The target is a YHS domain-containing (seleno)protein from an uncultured Ruegeria species.

Target sequence: MFYTANGLAVSGYDAVTYFKIGTPMPGKPDISLMWKGAVWRFASEENRDRFERNPRAFAPQFGGYCAYAMVQGLLSSTDPRAWQIVDGKLYLTHSATIERVWKQNVSQNIREAEGHWPQVLYH

Starting antibody Fv, numbered sequentially along each chain: VH: EVQLVQSGRGLVRPGGSLRLSCAASGFTFSRYLMSWVRQGPGMGLEWVSTISLSGGRSYYVDSVKGRFTISRDNSKDTLFLHMTSLRAEDTAVYYCAKLVVDYISGSPSASWGQGTLVTVSS VL: DIVMTQSPSTLSASVGDRVTITCRASQSDDPYVAWYQQKPGKAPKLLMYKSSTLETGVPSRFSGSGSGTEFTLTISSLQTDDFATYYCQKQLFTFYTFGPGTKVEIK

Computed backbone of the complex, before any changes:
Amino acid sequence: MFYTANGLAVSGYDAVTYFKIGTPMPGKPDISLMWKGAVWRFASEENRDRFERNPRAFAPQFGGYCAYAMVQGLLSSTDPRAWQIVDGKLYLTHSATIERVWKQNVSQNIREAEGHWPQVLYH
Amino acid sequence: EVQLVQSGRGLVRPGGSLRLSCAASGFTFSRYLMSWVRQGPGMGLEWVSTISLSGGRSYYVDSVKGRFTISRDNSKDTLFLHMTSLRAEDTAVYYCAKLVVDYISGSPSASWGQGTLVTVSS
Amino acid sequence: DIVMTQSPSTLSASVGDRVTITCRASQSDDPYVAWYQQKPGKAPKLLMYKSSTLETGVPSRFSGSGSGTEFTLTISSLQTDDFATYYCQKQLFTFYTFGPGTKVEIK
């Protein structure tokens, strides 16, 4: 189950660009695919092909819900520009302010958030 | 029906201590962040502190850090605020609150206790 | 830290007037505010969340709008029950910021 904005995963941003060029980029509406109930958009056909071959390599952790809200056992929206890759995994947060708070204790935050995911979906 | 019922004593000298309590009913207490919000005489609302679902994390406005401790007892559905080293500027009505948290998973409603007046004066 | 301001700080109005209260945030990274009404000696009451969604039981004369850094609360036809102080609130999960309040007084 992924967080979506208007049916779009990662608010329509390209999930591959975080890993390949280290920056969030909007995907193009005509370069997309459907995966696990969400529409995923990409900045290029190459990125779409990369995602399709191994979606789990690029999909955000915690379904793309805010990683810091997940520490609290809550579901919240995310801003695709508020992100961090830790040990090859993409984490999104609600805002730049929350991203800064999230980064203060990343290892502990990840452990506590993992304790709530995915059970938080069924509260 | 959600209720937050506050208790606690209200008059203390500067440097003194107080403990406020808030008894919750009508909702699953352990599934919500809980907060204290205060309002000085003739002043606006000021967030004071928030505590996580389990009580494992607590957060404070800078002016009270090191002096105030928020805690909760989920077995008794009770929220606490332990205040030490009190100053005149801490004089306020203190509200226990379940605030609007999150538009996806959180309750769209908020609930407030009736308020406890704390007066810090010589 | 998010700083919230409200304008006007005090507003004098008559029953039937249309009133508008403005709330401004120093940062645009959180798209929503909540609005509270508070009468003297009482705890605040939630009016509105997600900037424009009315809480259950709130009259339809209340409406809200805005995004980014500017949000408004409008009362289309002021009633006697509406004389109160109004606060906007930004929420960042464990951190909350209230505006300084707008007092709506009878003219």
């Amino acid at each position: 189950m992924f967080y979506t904005a208007n049916g779009l995963a990662v608010s329509g941003y390209d999930a591959v660009t975080y890993f390949k060029i280290g920056t969030p980029m909007p995907g193009k509406p005509d370069i997309s695919l459907m995966w696990k109930g969400a529409v995923w958009r990409f900045a290029s056909e190459e990125n779409r092909d990369r995602f399709e071959r191994n979606p789990r390599a690029f999909a955000p952790q915690f379904g793309g819900y805010c990683a810091y809200a997940m520490v609290q056992g809550l579901l919240s929206s995310t801003d695709p520009r508020a992100w961090q890759i830790v040990d090859g995994k993409l984490y999104l947060t609600h805002s730049a302010t929350i991203e800064r708070v999230w980064k203060q204790n990343v290892s502990q935050n990840i452990r506590e958030a993992e304790g709530h995911w995915p059970q938080v979906l069924y509260h | 029906e959600v209720q937050l019922v506050q208790s606690g004593r209200g008059l203390v000298r500067p440097g003194g201590s107080l403990r406020l309590s808030c008894a919750a009913s009508g909702f699953t207490f352990s599934r919500y962040l809980m907060s204290w919000v205060r309002q000085g005489p003739g002043m606006g609302l000021e967030w004071v502190s928030t505590i996580s679902l389990s009580g494992g994390r607590s957060y404070y406005v800078d002016s009270v850090k090191g002096r105030f401790t928020i805690s909760r007892d989920n077995s008794k559905d009770t929220l606490f605020l332990h205040m030490t080293s009190l100053r005149a500027e801490d004089t306020a009505v203190y509200y226990c609150a379940k605030l609007v948290v999150d538009y996806i998973s959180g309750s769209p409603s908020a609930s407030w206790g009736q308020g406890t007046l704390v007066t810090v004066s010589s | 830290d998010i700083v919230m301001t409200q304008s006007p700080s005090t507003l004098s109005a008559s029953v039937g007037d249309r009133v508008t209260i403005t709330c401004r945030a120093s940062q645009s990274d959180d798209p929503y505010v909540a609005w509270y009404q508070q009468k003297p000696g009482k705890a605040p009451k939630l009016l509105m969340y997600k900037s424009s969604t009315l809480e259950t039981g709130v009259p339809s004369r209340f409406s809200g709008s805005g995004s980014g850094t500017e949000f408004t609360l409008t009362i289309s036809s002021l009633q006697t029950d509406d004389f109160a102080t109004y606060y906007c609130q930004k929420q960042l999960f464990t951190f909350y910021t209230f505006g300084p309040g707008t007092k709506v007084e009878i003219k």

All structures and binding effects described here come from computation, not experiment.

## Candidate 1: heavy 31 and 57

Heavy R31Y and R57K together sharply decrease predicted affinity. In the starting design, heavy R31 only grazes target H123, but heavy R57 rests on target V71, hydrogen-bonds to N109 and forms a salt bridge with E112. Lysine keeps the charge but lacks arginine's broad hydrogen-bonding head. That may matter, though the variant has no reliable pose to inspect.

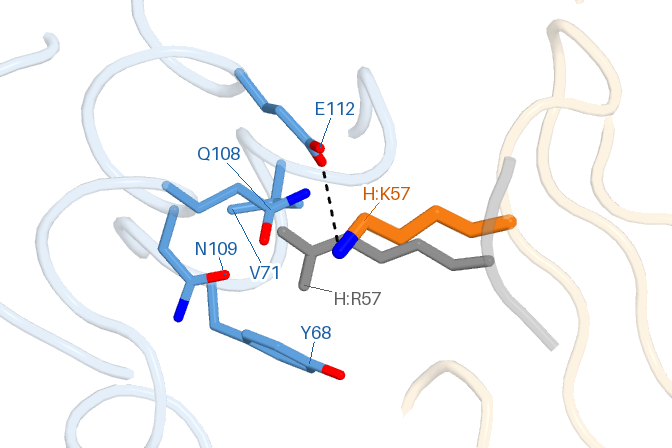
Heavy R57K near target V71, N109 and E112, with the old side chain gray, the new one orange and target residues blue. Only one of the repeated predictions is pictured each time, with dashes for its possible hydrogen bonds; only those that persist from model to model count as bonds in the text.

## Candidate 2: heavy 33, 101, 102 and light 95

The calculation strongly disfavors heavy L33P, V101T and D102E with light F95R. Originally, heavy L33 and D102 touch target L74 and S76, while light F95 lies against target V101. Proline and arginine could disrupt the greasy contacts, but the new binding mode is unresolved.

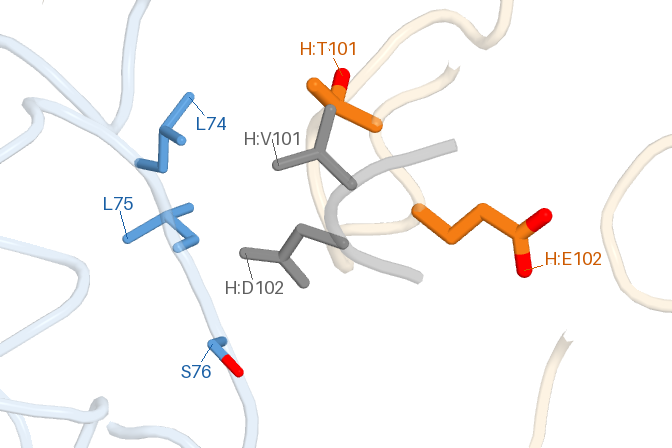
Heavy D102E and V101T beside target L74, L75 and S76.

## Candidate 3: heavy 57 and 105

Pairing heavy R57D with S105T is predicted to impair binding severely. No dependable pose emerges. Aspartate would put a negative charge near target E112, and threonine's extra methyl might disturb the hydrogen bond from heavy S105 to the backbone of target L75.

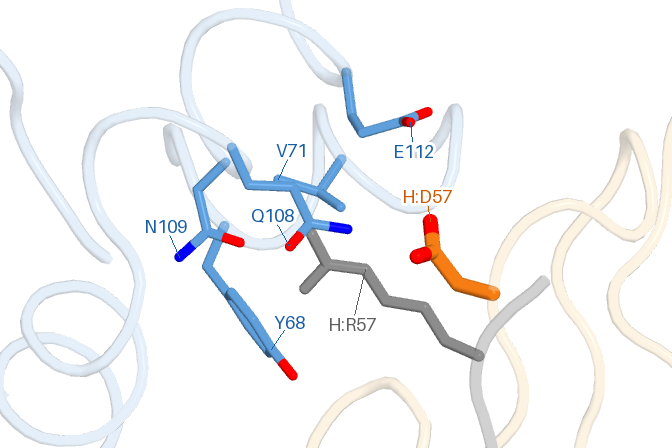
Heavy R57D with target V71, N109 and E112.

## Candidate 4: heavy 104 and light 29, 31, 94

With heavy I104R and light D29V, P31N and T94P, predicted affinity falls steeply. Heavy I104 normally nestles among target Y3, Y65, L75, S76 and S77, probably a poor home for a charge. Valine also cannot reproduce light D29's hydrogen bond to target T97. The variant's placement is too uncertain to confirm either explanation.

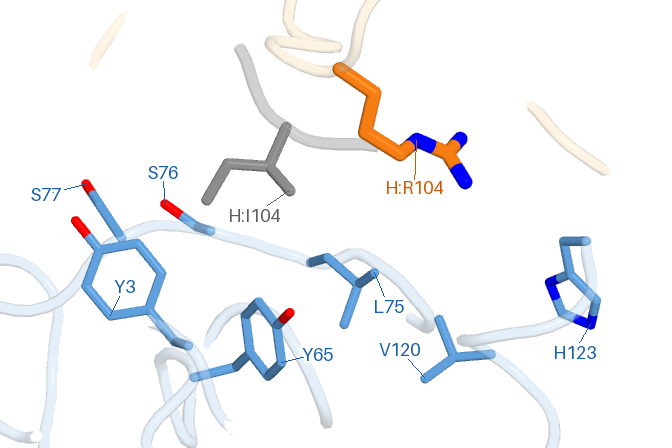
Heavy I104R, laid onto the earlier design's pose, among target Y3, Y65 and L75.

## Candidate 5: heavy 53, 104, 108 and light 91

Heavy L53M, I104L and P108F with light Q91F increase predicted affinity, making this the current lead. The flexible methionine reaches target L74, where leucine only skimmed Q72 and G73. Heavy L104 keeps isoleucine's contacts except target S77. Neither new phenylalanine steadily touches the target.

Nearby, heavy R57 and Y103 gain packing against target E112 and S76, respectively. Heavy S105 stops packing against target L75, and heavy Y59 trades its hydrogen bond to target Y68 for one to Q72. No single substitution can take the credit.

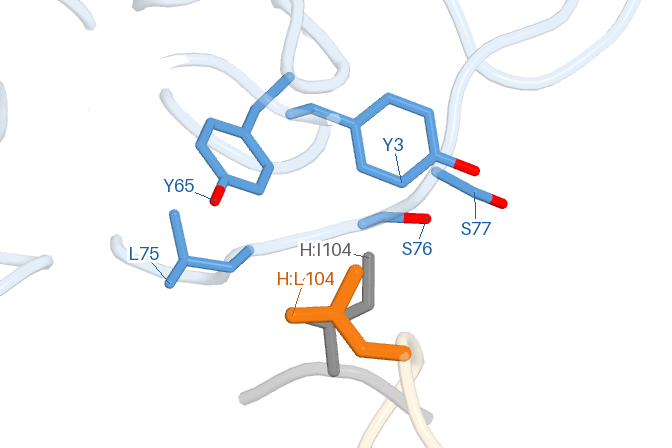
Heavy I104L with target Y3, Y65, L75, S76 and S77.

## Candidate 6: heavy 53, 57, 59 and light 95

Heavy M53L, R57L and Y59N plus light F95L are heavily disfavored by the calculation. Heavy L57 still meets target V71 but cannot bond to N109 or E112. Heavy N59 loses the hydrogen bond to target Q72, heavy L53 leaves target L74, and light L95 only brushes the surface. A new hydrogen bond from heavy S54 to target E112 apparently fails to compensate.

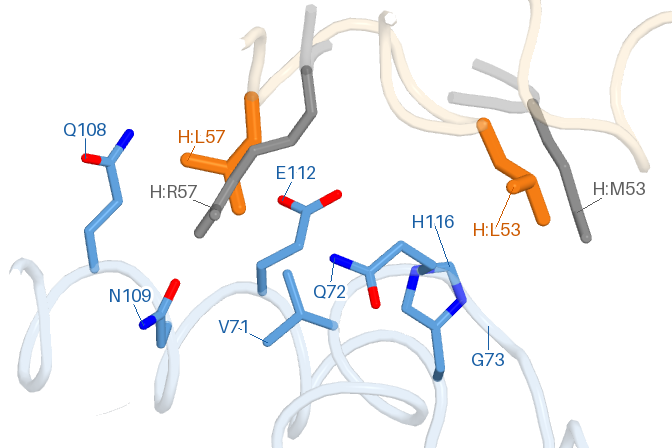
Heavy R57L and M53L near target V71, Q72, N109 and E112.

## Candidate 7: heavy 57 and light 93

Predicted affinity decreases with heavy R57N and light F93V. Asparagine hydrogen-bonds to target E112 but gives up the salt bridge and the contacts with V71 and N109. Valine retains target Y68, A69 and I98 while losing C66, S76 and H94. Both replacements seem too small to span their sites.

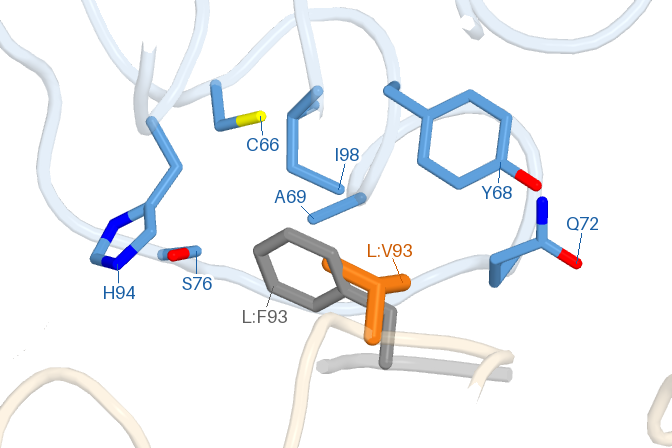
Light F93V among target C66, Y68, A69, S76, H94 and I98.

## Candidate 8: heavy 103, 104 and light 92, 93

Combining heavy Y103H and L104F with light L92Y and F93Y greatly lowers predicted affinity. Heavy H103 loses target L74, and heavy F104, despite its size, loses target Y3 and S76. Light Y92 adds target T97, while light Y93 gains a hydrogen bond to target S76 but leaves C66 and Y68. Heavy R57 also loses packing. Fit appears to count for more than bulk.

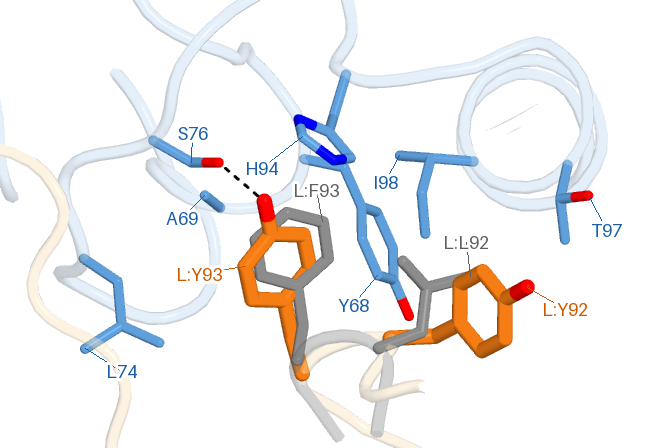
Light F93Y and L92Y beside target A69, S76, H94, T97 and I98.

## Candidate 9: heavy 57 and light 94

Heavy R57D and light T94A are predicted to impair binding substantially. The aspartate abandons target V71, N109 and E112 for a hydrogen bond to H116, consistent with repulsion from E112. Light A94 stays against target Q72 and adds a backbone hydrogen bond, but heavy M53, heavy Y59 and light F95 all lose contacts.

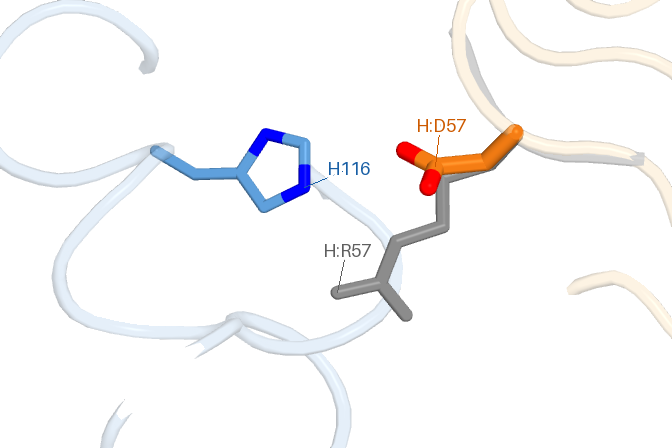
Heavy R57D near target H116, with the old binder laid onto the new pose.

## Candidate 10: heavy 104 and light 92

A large drop in predicted affinity follows heavy L104A and light L92I. Alanine loses target Y3 and Y65 and scarcely reaches L75 and S76. Light I92 keeps target I98 and adds H94, so the emptied hydrophobic site at heavy 104 is the likelier cause.

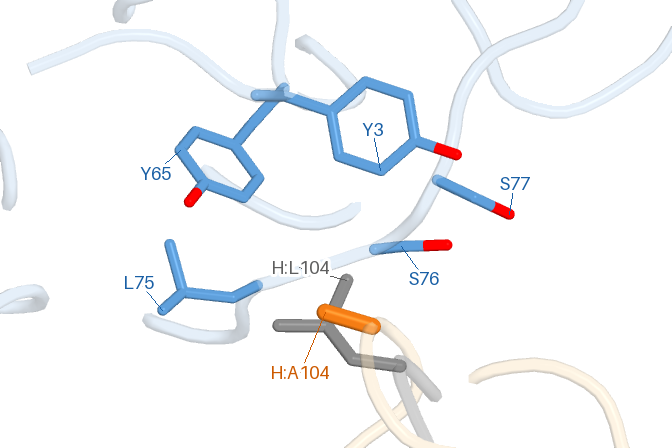
Heavy L104A facing target Y3, Y65, L75 and S76.

## Candidate 11: heavy 52, 103, 104 and light 92

The calculation strongly disfavors heavy S52N, Y103P and L104A with light L92R. The complex cannot be modelled with confidence. Plausibly, the heavy loop suffers from losing both the tyrosine against target L74 and S76 and the neighboring leucine, while arginine is ill suited to target I98.

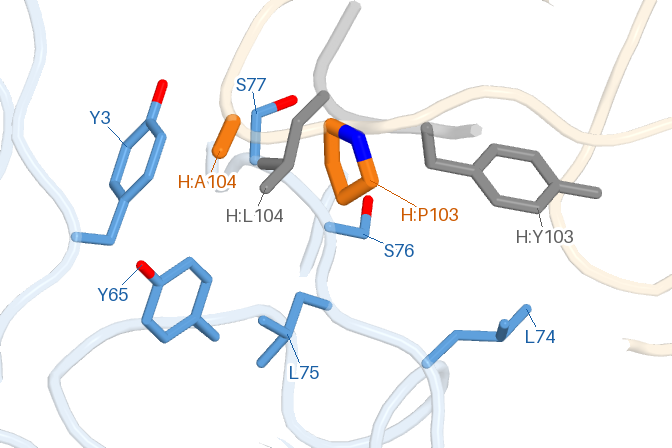
Heavy Y103P and L104A beside target Y3, Y65, L74 and S76.

## Candidate 12: heavy 57, 59 and light 29, 93

Predicted affinity plunges with heavy R57Y and Y59F and light D29L and F93T. These remove the charge that pairs with target E112, the hydroxyl that bonds to Q72, the carboxylate that bonds to S95 and T97, and the ring against A69 and I98. Without a trustworthy pose, the losses cannot be weighed separately.

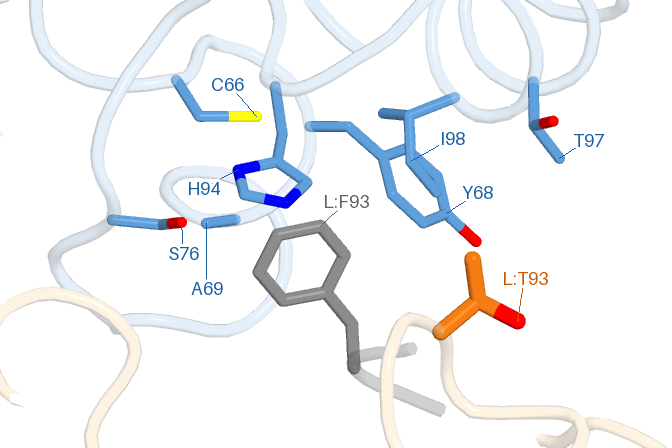
Light F93T, laid onto the earlier design's pose, near target A69, H94 and I98.

## Candidate 13: light 30 and 94

Light D30Q and T94V are predicted to improve binding, and both carry into the new lead. The longer, neutral glutamine just reaches target H94, where aspartate had no steady contact. Valine keeps threonine's branched shape and its packing against target Q72, suggesting the hydroxyl is dispensable. Light D29 gains a backbone hydrogen bond to target H94, although heavy M53 slips off target L74.

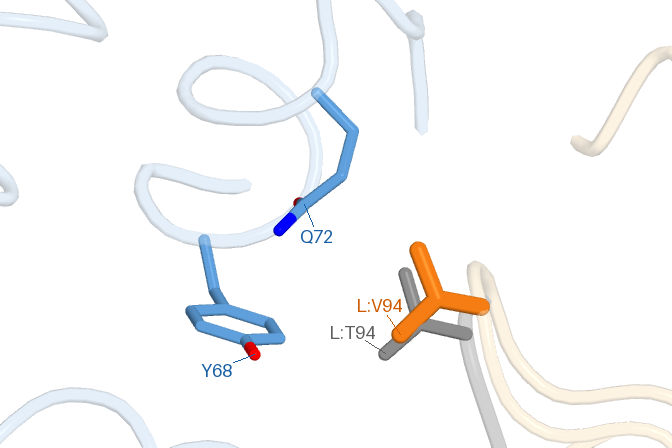
Light T94V next to target Y68 and Q72.

## Candidate 14: heavy 31 and 53

Heavy R31K with M53L decreases predicted affinity. Lysine loses arginine's faint contact with target H123. Methionine in the current lead lies against target G73, whereas leucine only skims Q72. The unbranched side chain may fit this edge better, though the contact changes are modest.

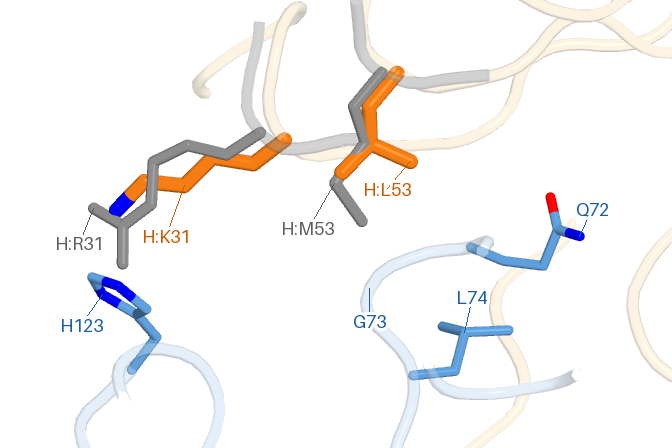
Heavy M53L and R31K with target Q72, G73, L74 and H123.

## Candidate 15: heavy 99 and 106

Heavy L99F and G106F are favored by the calculation, and both are kept. Neither position steadily touches the target before or after, although light Q30 now packs against target H94. The rings might support the heavy loop's shape, but the contacts do not explain the gain.

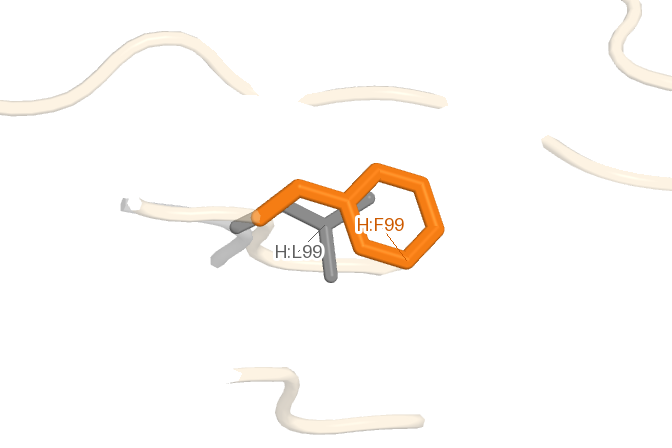
Heavy L99F, with no target residue close enough to draw.

## What the predictions favor

Candidate 15 is the best design overall, with a confidently modelled interface and much higher predicted affinity than the start. It carries heavy L53M, L99F, I104L, G106F and P108F, and light D30Q, Q91F and T94V.

Final sequence: VH: EVQLVQSGRGLVRPGGSLRLSCAASGFTFSRYLMSWVRQGPGMGLEWVSTISMSGGRSYYVDSVKGRFTISRDNSKDTLFLHMTSLRAEDTAVYYCAKFVVDYLSFSFSASWGQGTLVTVSS VL: DIVMTQSPSTLSASVGDRVTITCRASQSDQPYVAWYQQKPGKAPKLLMYKSSTLETGVPSRFSGSGSGTEFTLTISSLQTDDFATYYCQKFLFVFYTFGPGTKVEIK

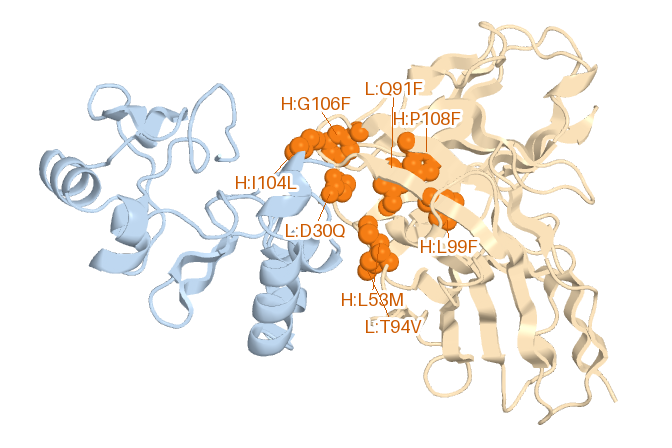
The final complex, with the target pale blue, the binder pale orange and side chains that differ from the start as orange spheres.

Because substitutions always come in groups, the preferences at each position are inferences. The predictions favor arginine at heavy 57, spanning target V71, N109 and E112. They favor leucine or isoleucine at heavy 104, against target Y3, Y65 and L75, and phenylalanine at light 93, among target C66, A69, H94 and I98.

Around these anchors, the favored design keeps tyrosines at heavy 59 and 103 for target Q72 and L74. Polar light Q27, D29 and Q30 hydrogen-bond along target H94, S95 and T97, while nonpolar light L92 and V94 cover target I98 and Q72.

The calculations argue against replacing heavy R57, putting a tiny, charged or aromatic residue at heavy 104, and shrinking light F93 or adding a hydroxyl to it.